A tryptophan, set in a helix among lysines and arginines, marked the site addressed on the Mor transcription activator domain-containing protein from Clostridium. The binder was a nanobody, and each mutant was made from the best design so far and compared with it. Nothing here was measured: all structures and outcomes were predicted.

Target sequence, possibly one domain of the protein: MNITKEDFNGVYSIIFESIGEEVTREIHSNFKGQQFNFPKRLYSKEYVIRYLKEKYDGSNVRQLAKELDYSERWLQAIINRENIKNKS

Starting nanobody: QVQLQESGGGLVQPGSSLRLSCAASGFTFSEYDMAWVRQAPGKGPEWVSSIEDDGDLTWYATSVKGRFSISRDNPSKTLYLQMNSLRPEDSAVYYCARISQDPSSDEIDYRGQGTQVTVSS

Structure prediction before any mutation:
């Protein structure tokens, strides 16, 4: 029997269409019955701070923002709050 | 319908304090970073402060850092700007602004009609 996206319930139909059946079944198996909000940012602030401490050099905010999926302004705000010093 | 309604402006003397409020409706307030922007007569818009959707990170323009404090109350869908030690150069129309949902962007996608703040002796 061939399964289509319309055969999946609710949000699983949307996920099936976007990513495919196999991933959708894994999501259901691991998370069924749970509620999530999907944060807009993938990385935790702790990871972002650690990444910045390793990589920030005073001139690379634009590139780091792309790598971390942040705006330059918000990434600079983190740099300033955490007193992250450039590695020049 | 996205709506942002500012209030709390007025005419005050230098050194005074004001607290601006912005009532938000028509969107899920708690999912958006927010900002305050001001515009003085004959000048372009000037960014003042921003706050993350959960209130954790705040960011200030150098000209207001230490004097202004941005905050939000997500249950009441309200953004605030506490302005202390006001100076004549703070005189402007202050706008509540919503920042784009794109996590890599700090662009404003909506702003309110503004509230006038005038600081003069």
């Amino acid at each position: 029997m061939n399964i289509t996206k319309e055969d999946f319930n609710g949000v699983y139909s949307i996920i099936f269409e976007s990513i495919g059946e196999e991933v959708t079944r894994e999501i259901h198996s691991n998370f069924k019955g749970q509620q999530f909000n999907f944060p807009k940012r993938l990385y935790s602030k702790e990871y972002v701070i650690r990444y910045l401490k390793e990589k920030y050099d005073g001139s690379n905010v634009r590139q780091l923002a792309k790598e971390l999926d942040y705006s330059e302004r918000w990434l600079q705000a983190i740099i300033n709050r955490e007193n992250i010093k450039n590695k020049s | 319908q996205v709506q942002l309604q500012e209030s709390g402006g007025g005419l005050v003397q230098p050194g005074s304090s004001l607290r601006l409020s912005c009532a938000a409706s028509g969107f899920t307030f708690s999912e958006y970073d927010m900002a305050w922007v001001r515009q003085a007569p004959g000048k372009g818009p000037e960014w003042v402060s921003s706050i993350e959707d959960d209130g954790d990170l705040t960011w200030y323009a150098t000209s207001v850092k230490g004097r202004f404090s941005i905050s939000r109350d997500n249950p009441s869908k309200t953004l605030y700007l506490q302005m202390n030690s006001l100076r004549p150069e703070d005189s402007a129309v202050y706008y509540c602004a919503r920042i784009s949902q794109d996590p890599s962007s700090d662009e404003i996608d909506y702003r309110g009609q503004g509230t006038q703040v005038t600081v003069s002796s």

Residues are numbered sequentially along each chain, not by an antibody scheme, and all substitutions were in the binder.

The first mutant carried E52→F in CDR2, where the glutamate had formed salt bridges with target R41 and K45 and rested against W74. Given this substitution, the nanobody was predicted to bind far better. The phenylalanine lay against target R41, K45, Y70 and W74, while binder D53 and D54 took over the salt bridges to R41 and K45, respectively. The ring probably suited the aromatic faces and the hydrocarbon stems of the basic side chains, leaving their charged tips to its neighbours. F52 was carried forward.

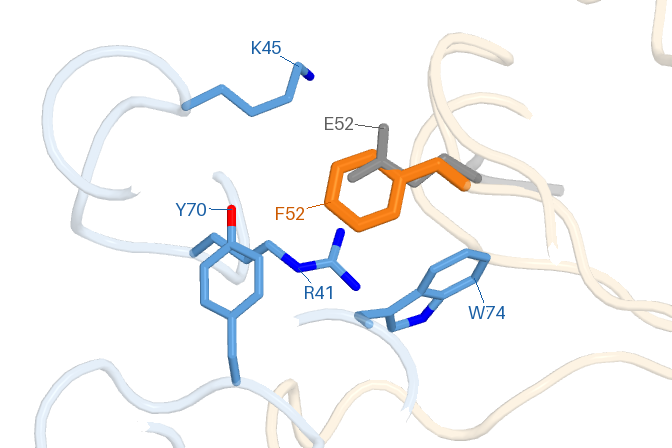
E52→F beside target R41, K45, Y70 and W74, with the old side chain in gray, the new one in orange and target residues in blue. Dashes in these pictures mark polar contacts in a single prediction; the text follows the consensus of the predictions, so the two can differ.

D33→V in CDR1 was combined with F52→W. The aspartate had paired with target K40 and R41 and had both touched and hydrogen-bonded to W74, while F52 had occupied the adjoining surface. Due to these substitutions, the predicted interaction was severely undermined. No reliable binding pose emerged, so new contacts could not be assigned. The lost charge, the bulkier ring or both may have been responsible.

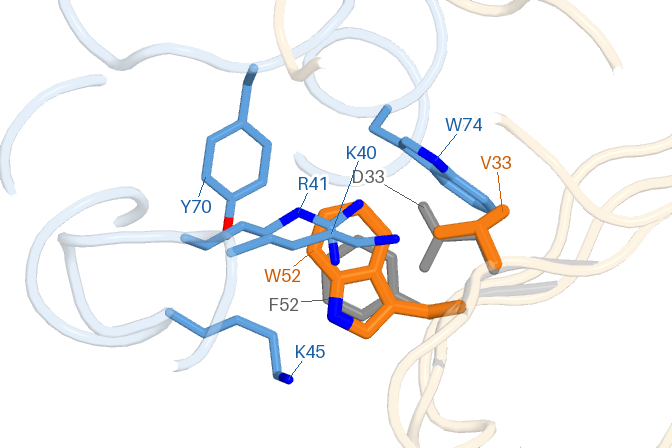
F52→W and D33→V laid onto the earlier design's pose, with target K40, R41, K45, Y70 and W74.

F52→M replaced the ring lying against target R41, K45, Y70 and W74, and Q101→L changed a CDR3 residue that had only grazed K40. This mutant showed a gain in predicted affinity. The methionine kept the ring's partners except Y70, and the leucine still only grazed K40. A flexible nonpolar chain may have fitted better, but the contacts neither explained the gain nor assigned it to one substitution. Both were kept.

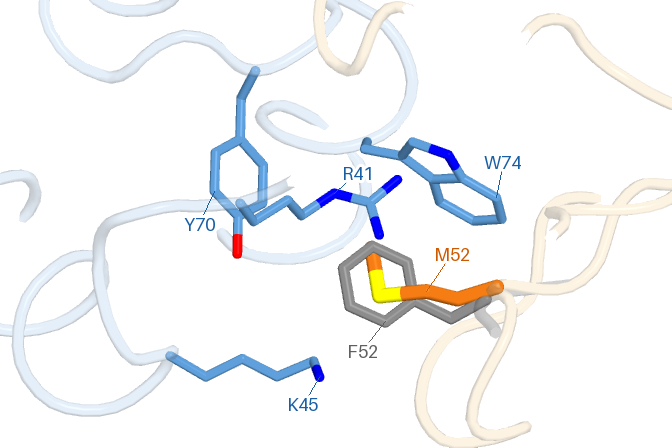
F52→M with target R41, K45, Y70 and W74.

D33→G removed the side chain that engaged target K40, R41 and W74, and D56→Y replaced a CDR2 aspartate that formed salt bridges with K45 and R81. Compared with the best design so far, the pair produced far looser predicted binding. The complex could not be modelled with confidence. Removing acidic partners from so basic a site was a plausible cause, although the share of each substitution was unknown.

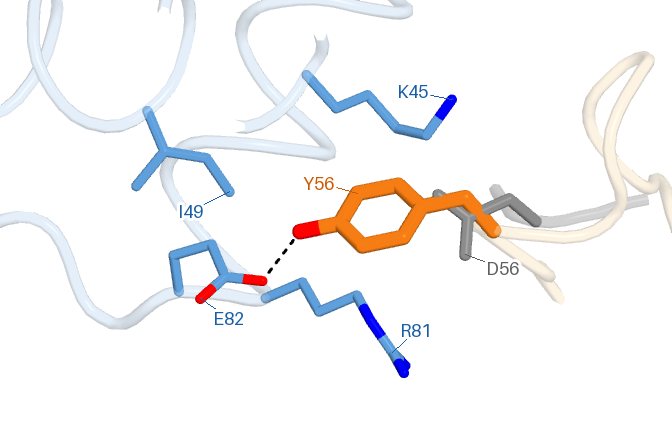
D56→Y with target K45, I49, R81 and E82.

E31→L altered a CDR1 residue that had made a backbone hydrogen bond with target K40. It left predicted binding essentially unchanged. The leucine settled against target N37, while K40 lost a salt bridge with binder D53 and gained a backbone hydrogen bond with S100 and contact with L101. These exchanges apparently cancelled out, and the mutant was set aside.

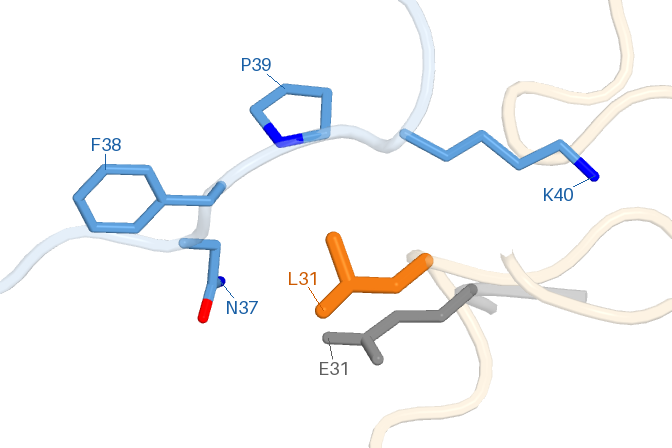
E31→L with target N37, F38, P39 and K40.

E31→L was then paired with S50→A, at a CDR2 serine that sat against target W74. With both, the nanobody was predicted to rank above the best design so far as a binder. The contacts shifted as they had for E31→L alone, and the alanine stayed against W74. Since the leucine alone had been neutral, the gain pointed to A50, at least in this background, perhaps because a methyl group met the indole without burying a hydroxyl. Both substitutions were retained.

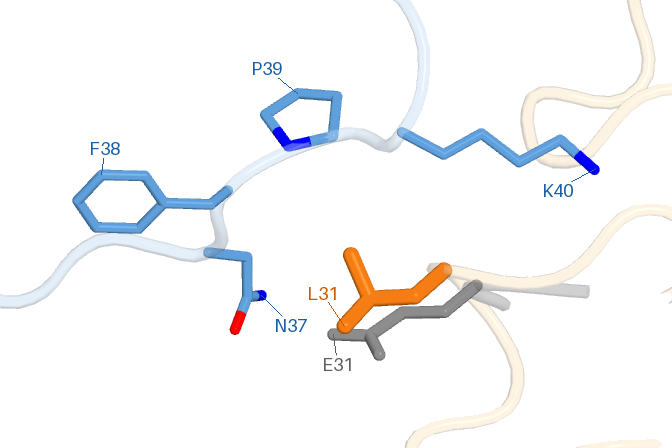
E31→L in the double mutant, with target N37, F38, P39 and K40.

I51→R and S104→G changed residues at the margin of the interface, the first near target W74 and the second near D69, Y70 and S71. Given these substitutions, the nanobody was expected to bind about as well as before. Both new residues remained marginal, which probably explained why such different chemistry was tolerated. Neither was adopted.

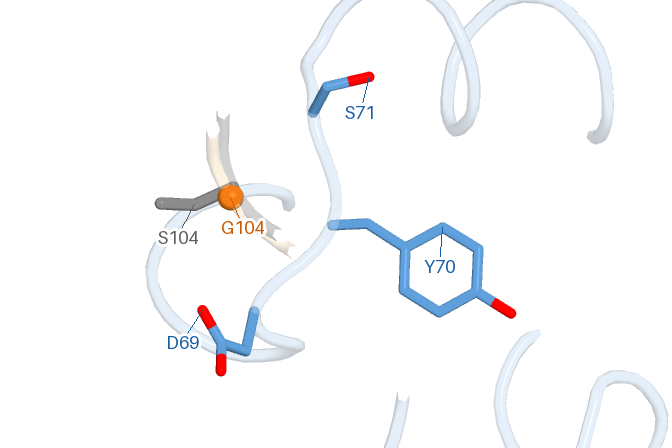
S104→G with target D69, Y70 and S71.

M52→R replaced the methionine lodged against target R41, K45 and W74. Due to this substitution, the modelled interaction was undermined. The arginine still touched R41 and W74 and hydrogen-bonded to Y70, but it brought positive charge close to R41 and K45, and binder D53 lost its salt bridge with R41. Repulsion likely outweighed the new hydrogen bond.

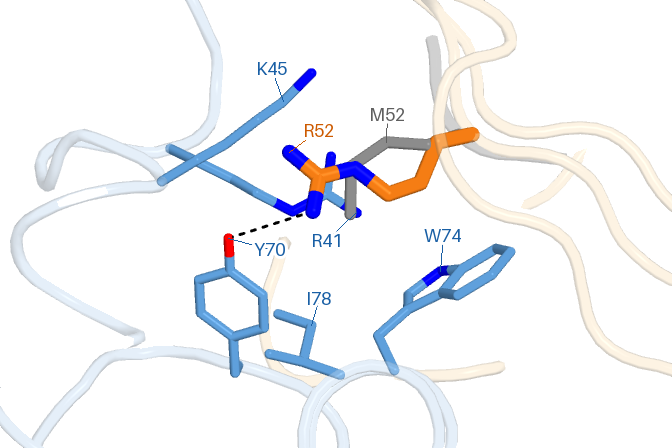
M52→R with target R41, K45, Y70, W74 and I78.

D56→W was combined with D106→H in CDR3. Binder D56 had paired with target K45 and R81, and D106 had paired with R73 and hydrogen-bonded to S71. The mutant showed a loss of predicted affinity. The tryptophan lay against target K45 and I78, while the histidine scarcely reached S71 or R73. The new nonpolar contact seemingly did not repay the lost salt bridges, though the two positions could not be judged separately.

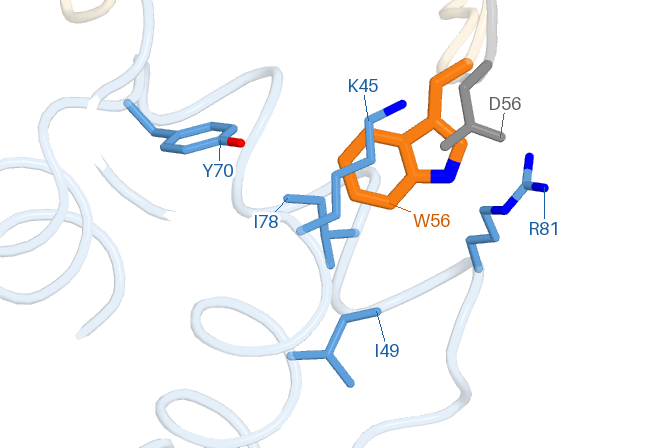
D56→W with target K45, I49, Y70, I78 and R81.

D33→S changed the partner of target K40, R41 and W74, and P103→R replaced a CDR3 proline that rested on K40, R41 and D69 and shared a backbone hydrogen bond with S71. Relative to the best design so far, they produced much looser computed binding. The serine only brushed R41 and W74, and the arginine kept contact with D69 alone. Removing an acid and adding a base near K40 and R41 may both have contributed.

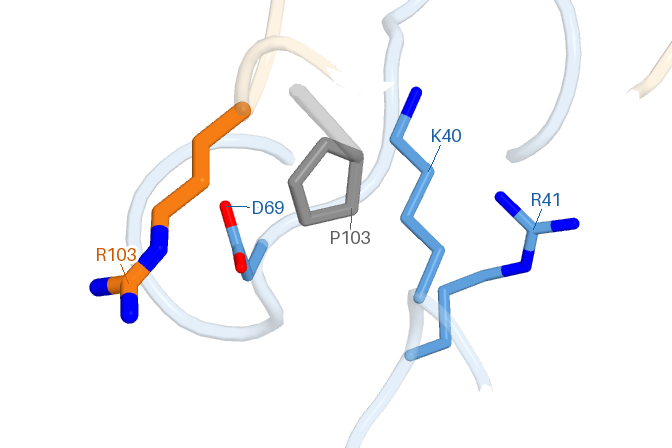
P103→R with target K40, R41 and D69.

L57→Y enlarged a CDR2 residue lying across target W74, A77, I78 and R81, and S105→N changed one that hardly reached S71. Together they left predicted binding about the same. The tyrosine kept the leucine's contacts, reached target K45 and hydrogen-bonded to E82, while the asparagine stayed peripheral. Binder M52 lost its contact with K45, which may have offset the additions. The mutant was not carried forward.

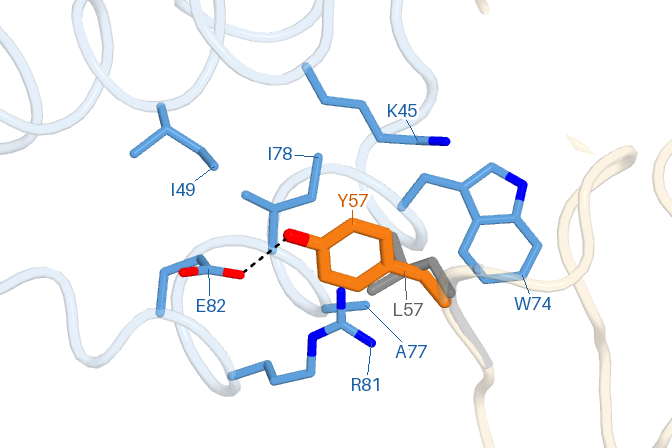
L57→Y with target K45, W74, A77, I78, R81 and E82.

D33→F, made alone, replaced the carboxylate that bridged target K40 and R41 and hydrogen-bonded to W74. With it, the nanobody was predicted to rank far below the best design so far. The ring touched the same residues but made none of the polar bonds, and binder P103 lost its backbone hydrogen bond with target S71. This suggested that filling the space could not stand in for the aspartate's charge and hydrogen bonding.

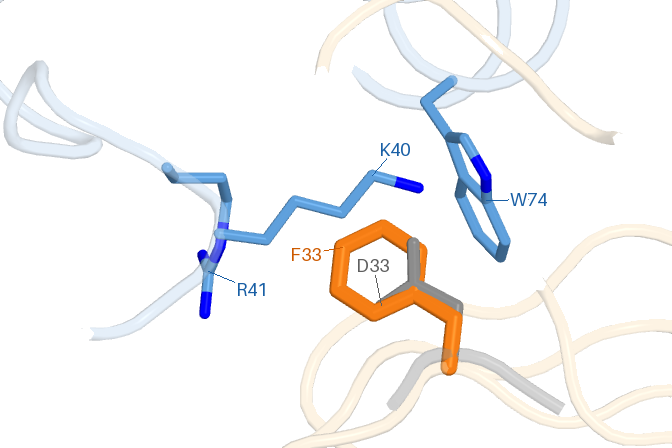
D33→F with target K40, R41 and W74.

L31→V shortened the side chain resting on target N37. Given the valine, the nanobody was expected to bind much as before. The contact with N37 persisted, suggesting little sensitivity to side-chain length here, and L31 stayed.

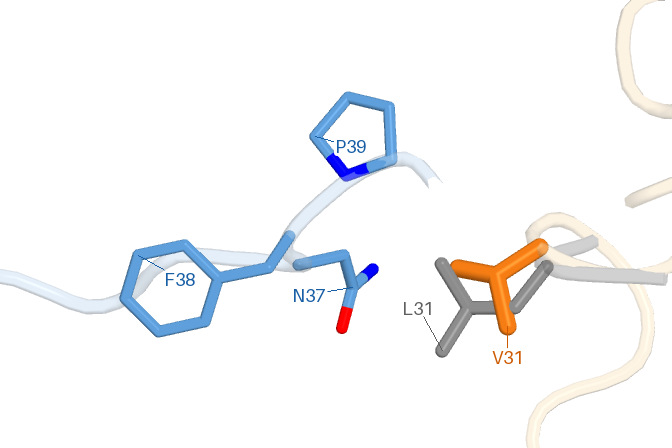
L31→V with target N37, F38 and P39.

A50→S restored the hydroxyl beside target W74, and L57→P replaced the leucine spanning W74, A77, I78 and R81. Owing to the pair, the predicted interaction was weakened. The serine still met W74, but the proline no longer reached R81, and binder D56 lost its salt bridge with target K45. Proline may have reshaped CDR2, and the serine may have undone the earlier gain at position 50.

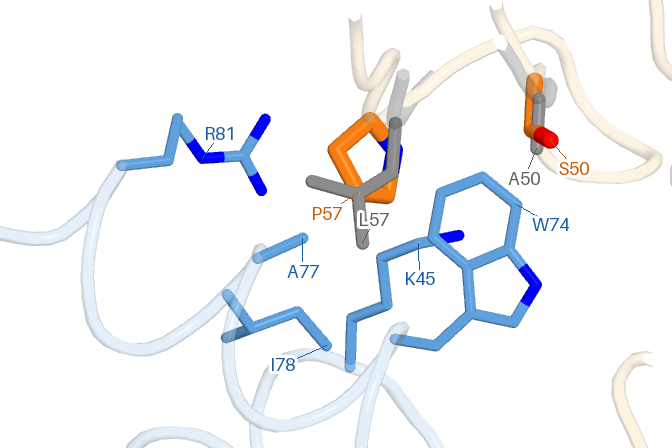
L57→P and A50→S with target K45, W74, A77, I78 and R81.

T28→A trimmed a CDR1 residue that had only skimmed target N37. The mutant's predicted affinity was roughly at parity with the best design so far. The alanine made no lasting contact with the target, consistent with a position that contributed little, and T28 was retained.

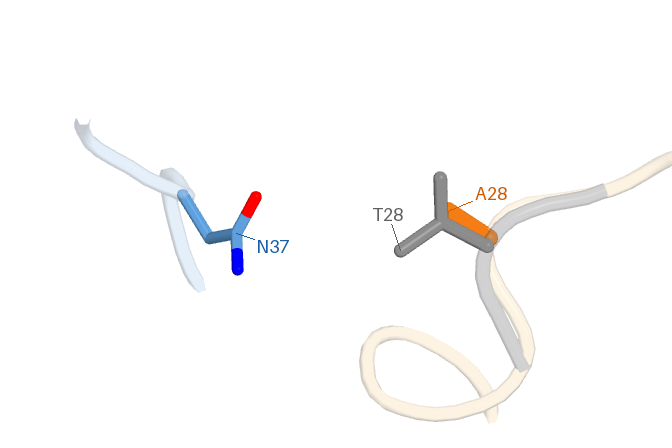
T28→A with target N37.

D53→W and W59→D, both in CDR2, replaced an aspartate paired with target R41 and a tryptophan lying against R73. Compared with the best design so far, they produced looser predicted binding. Binder W53 made only slight contact with R41, as did D59 with R73 and W74. The new acid formed no salt bridge with R73, so the lost charge pair and aromatic contact probably went uncompensated.

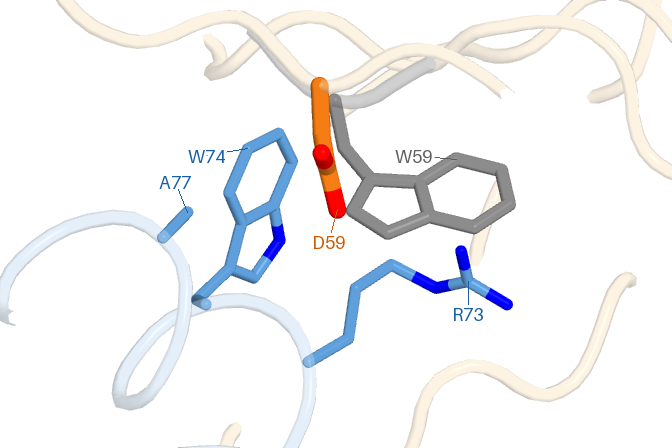
W59→D with target R73, W74 and A77.

The best design overall carried E31→L, S50→A, E52→M and Q101→L. It was predicted to bind far better than the starting nanobody, and its interface was modelled with moderate confidence.

Final nanobody: QVQLQESGGGLVQPGSSLRLSCAASGFTFSLYDMAWVRQAPGKGPEWVSAIMDDGDLTWYATSVKGRFSISRDNPSKTLYLQMNSLRPEDSAVYYCARISLDPSSDEIDYRGQGTQVTVSS

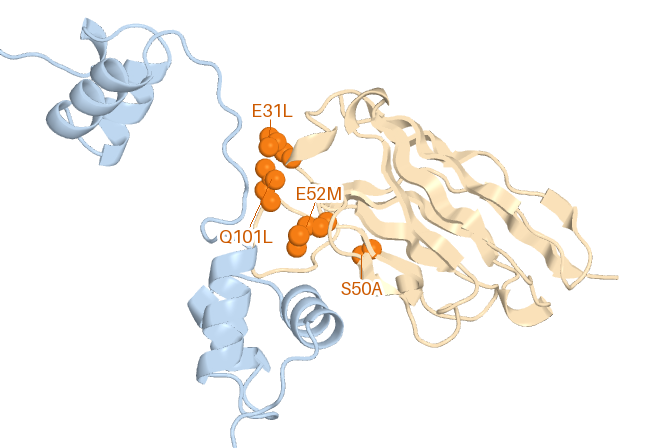
The whole final complex, with the target in pale blue, the binder in pale orange and side chains that differ from the start as orange spheres.

The predictions favored a binder that covered target W74 with nonpolar side chains and met the surrounding lysines and arginines with acids. Binder D33 appeared the least replaceable, since every mutant lacking it fared far worse, including the one with no other substitution. Position 52 favored methionine or phenylalanine over a residue of either charge, and position 50 appeared to prefer alanine to serine. Position 57 accommodated leucine or tyrosine against the target helix.

The predictions also favored keeping binder D53, D56 and D106 opposite target R41, K45, R81 and R73, along with W59 against R73 and P103 against K40 and R41, although that evidence came only from double mutants. Binder positions 28, 31, 51, 104 and 105 tolerated the substitutions tried. The changes to avoid were positive charge near target K40, R41 and K45, the exchange of these aspartates for bulky rings, and possibly proline at position 57.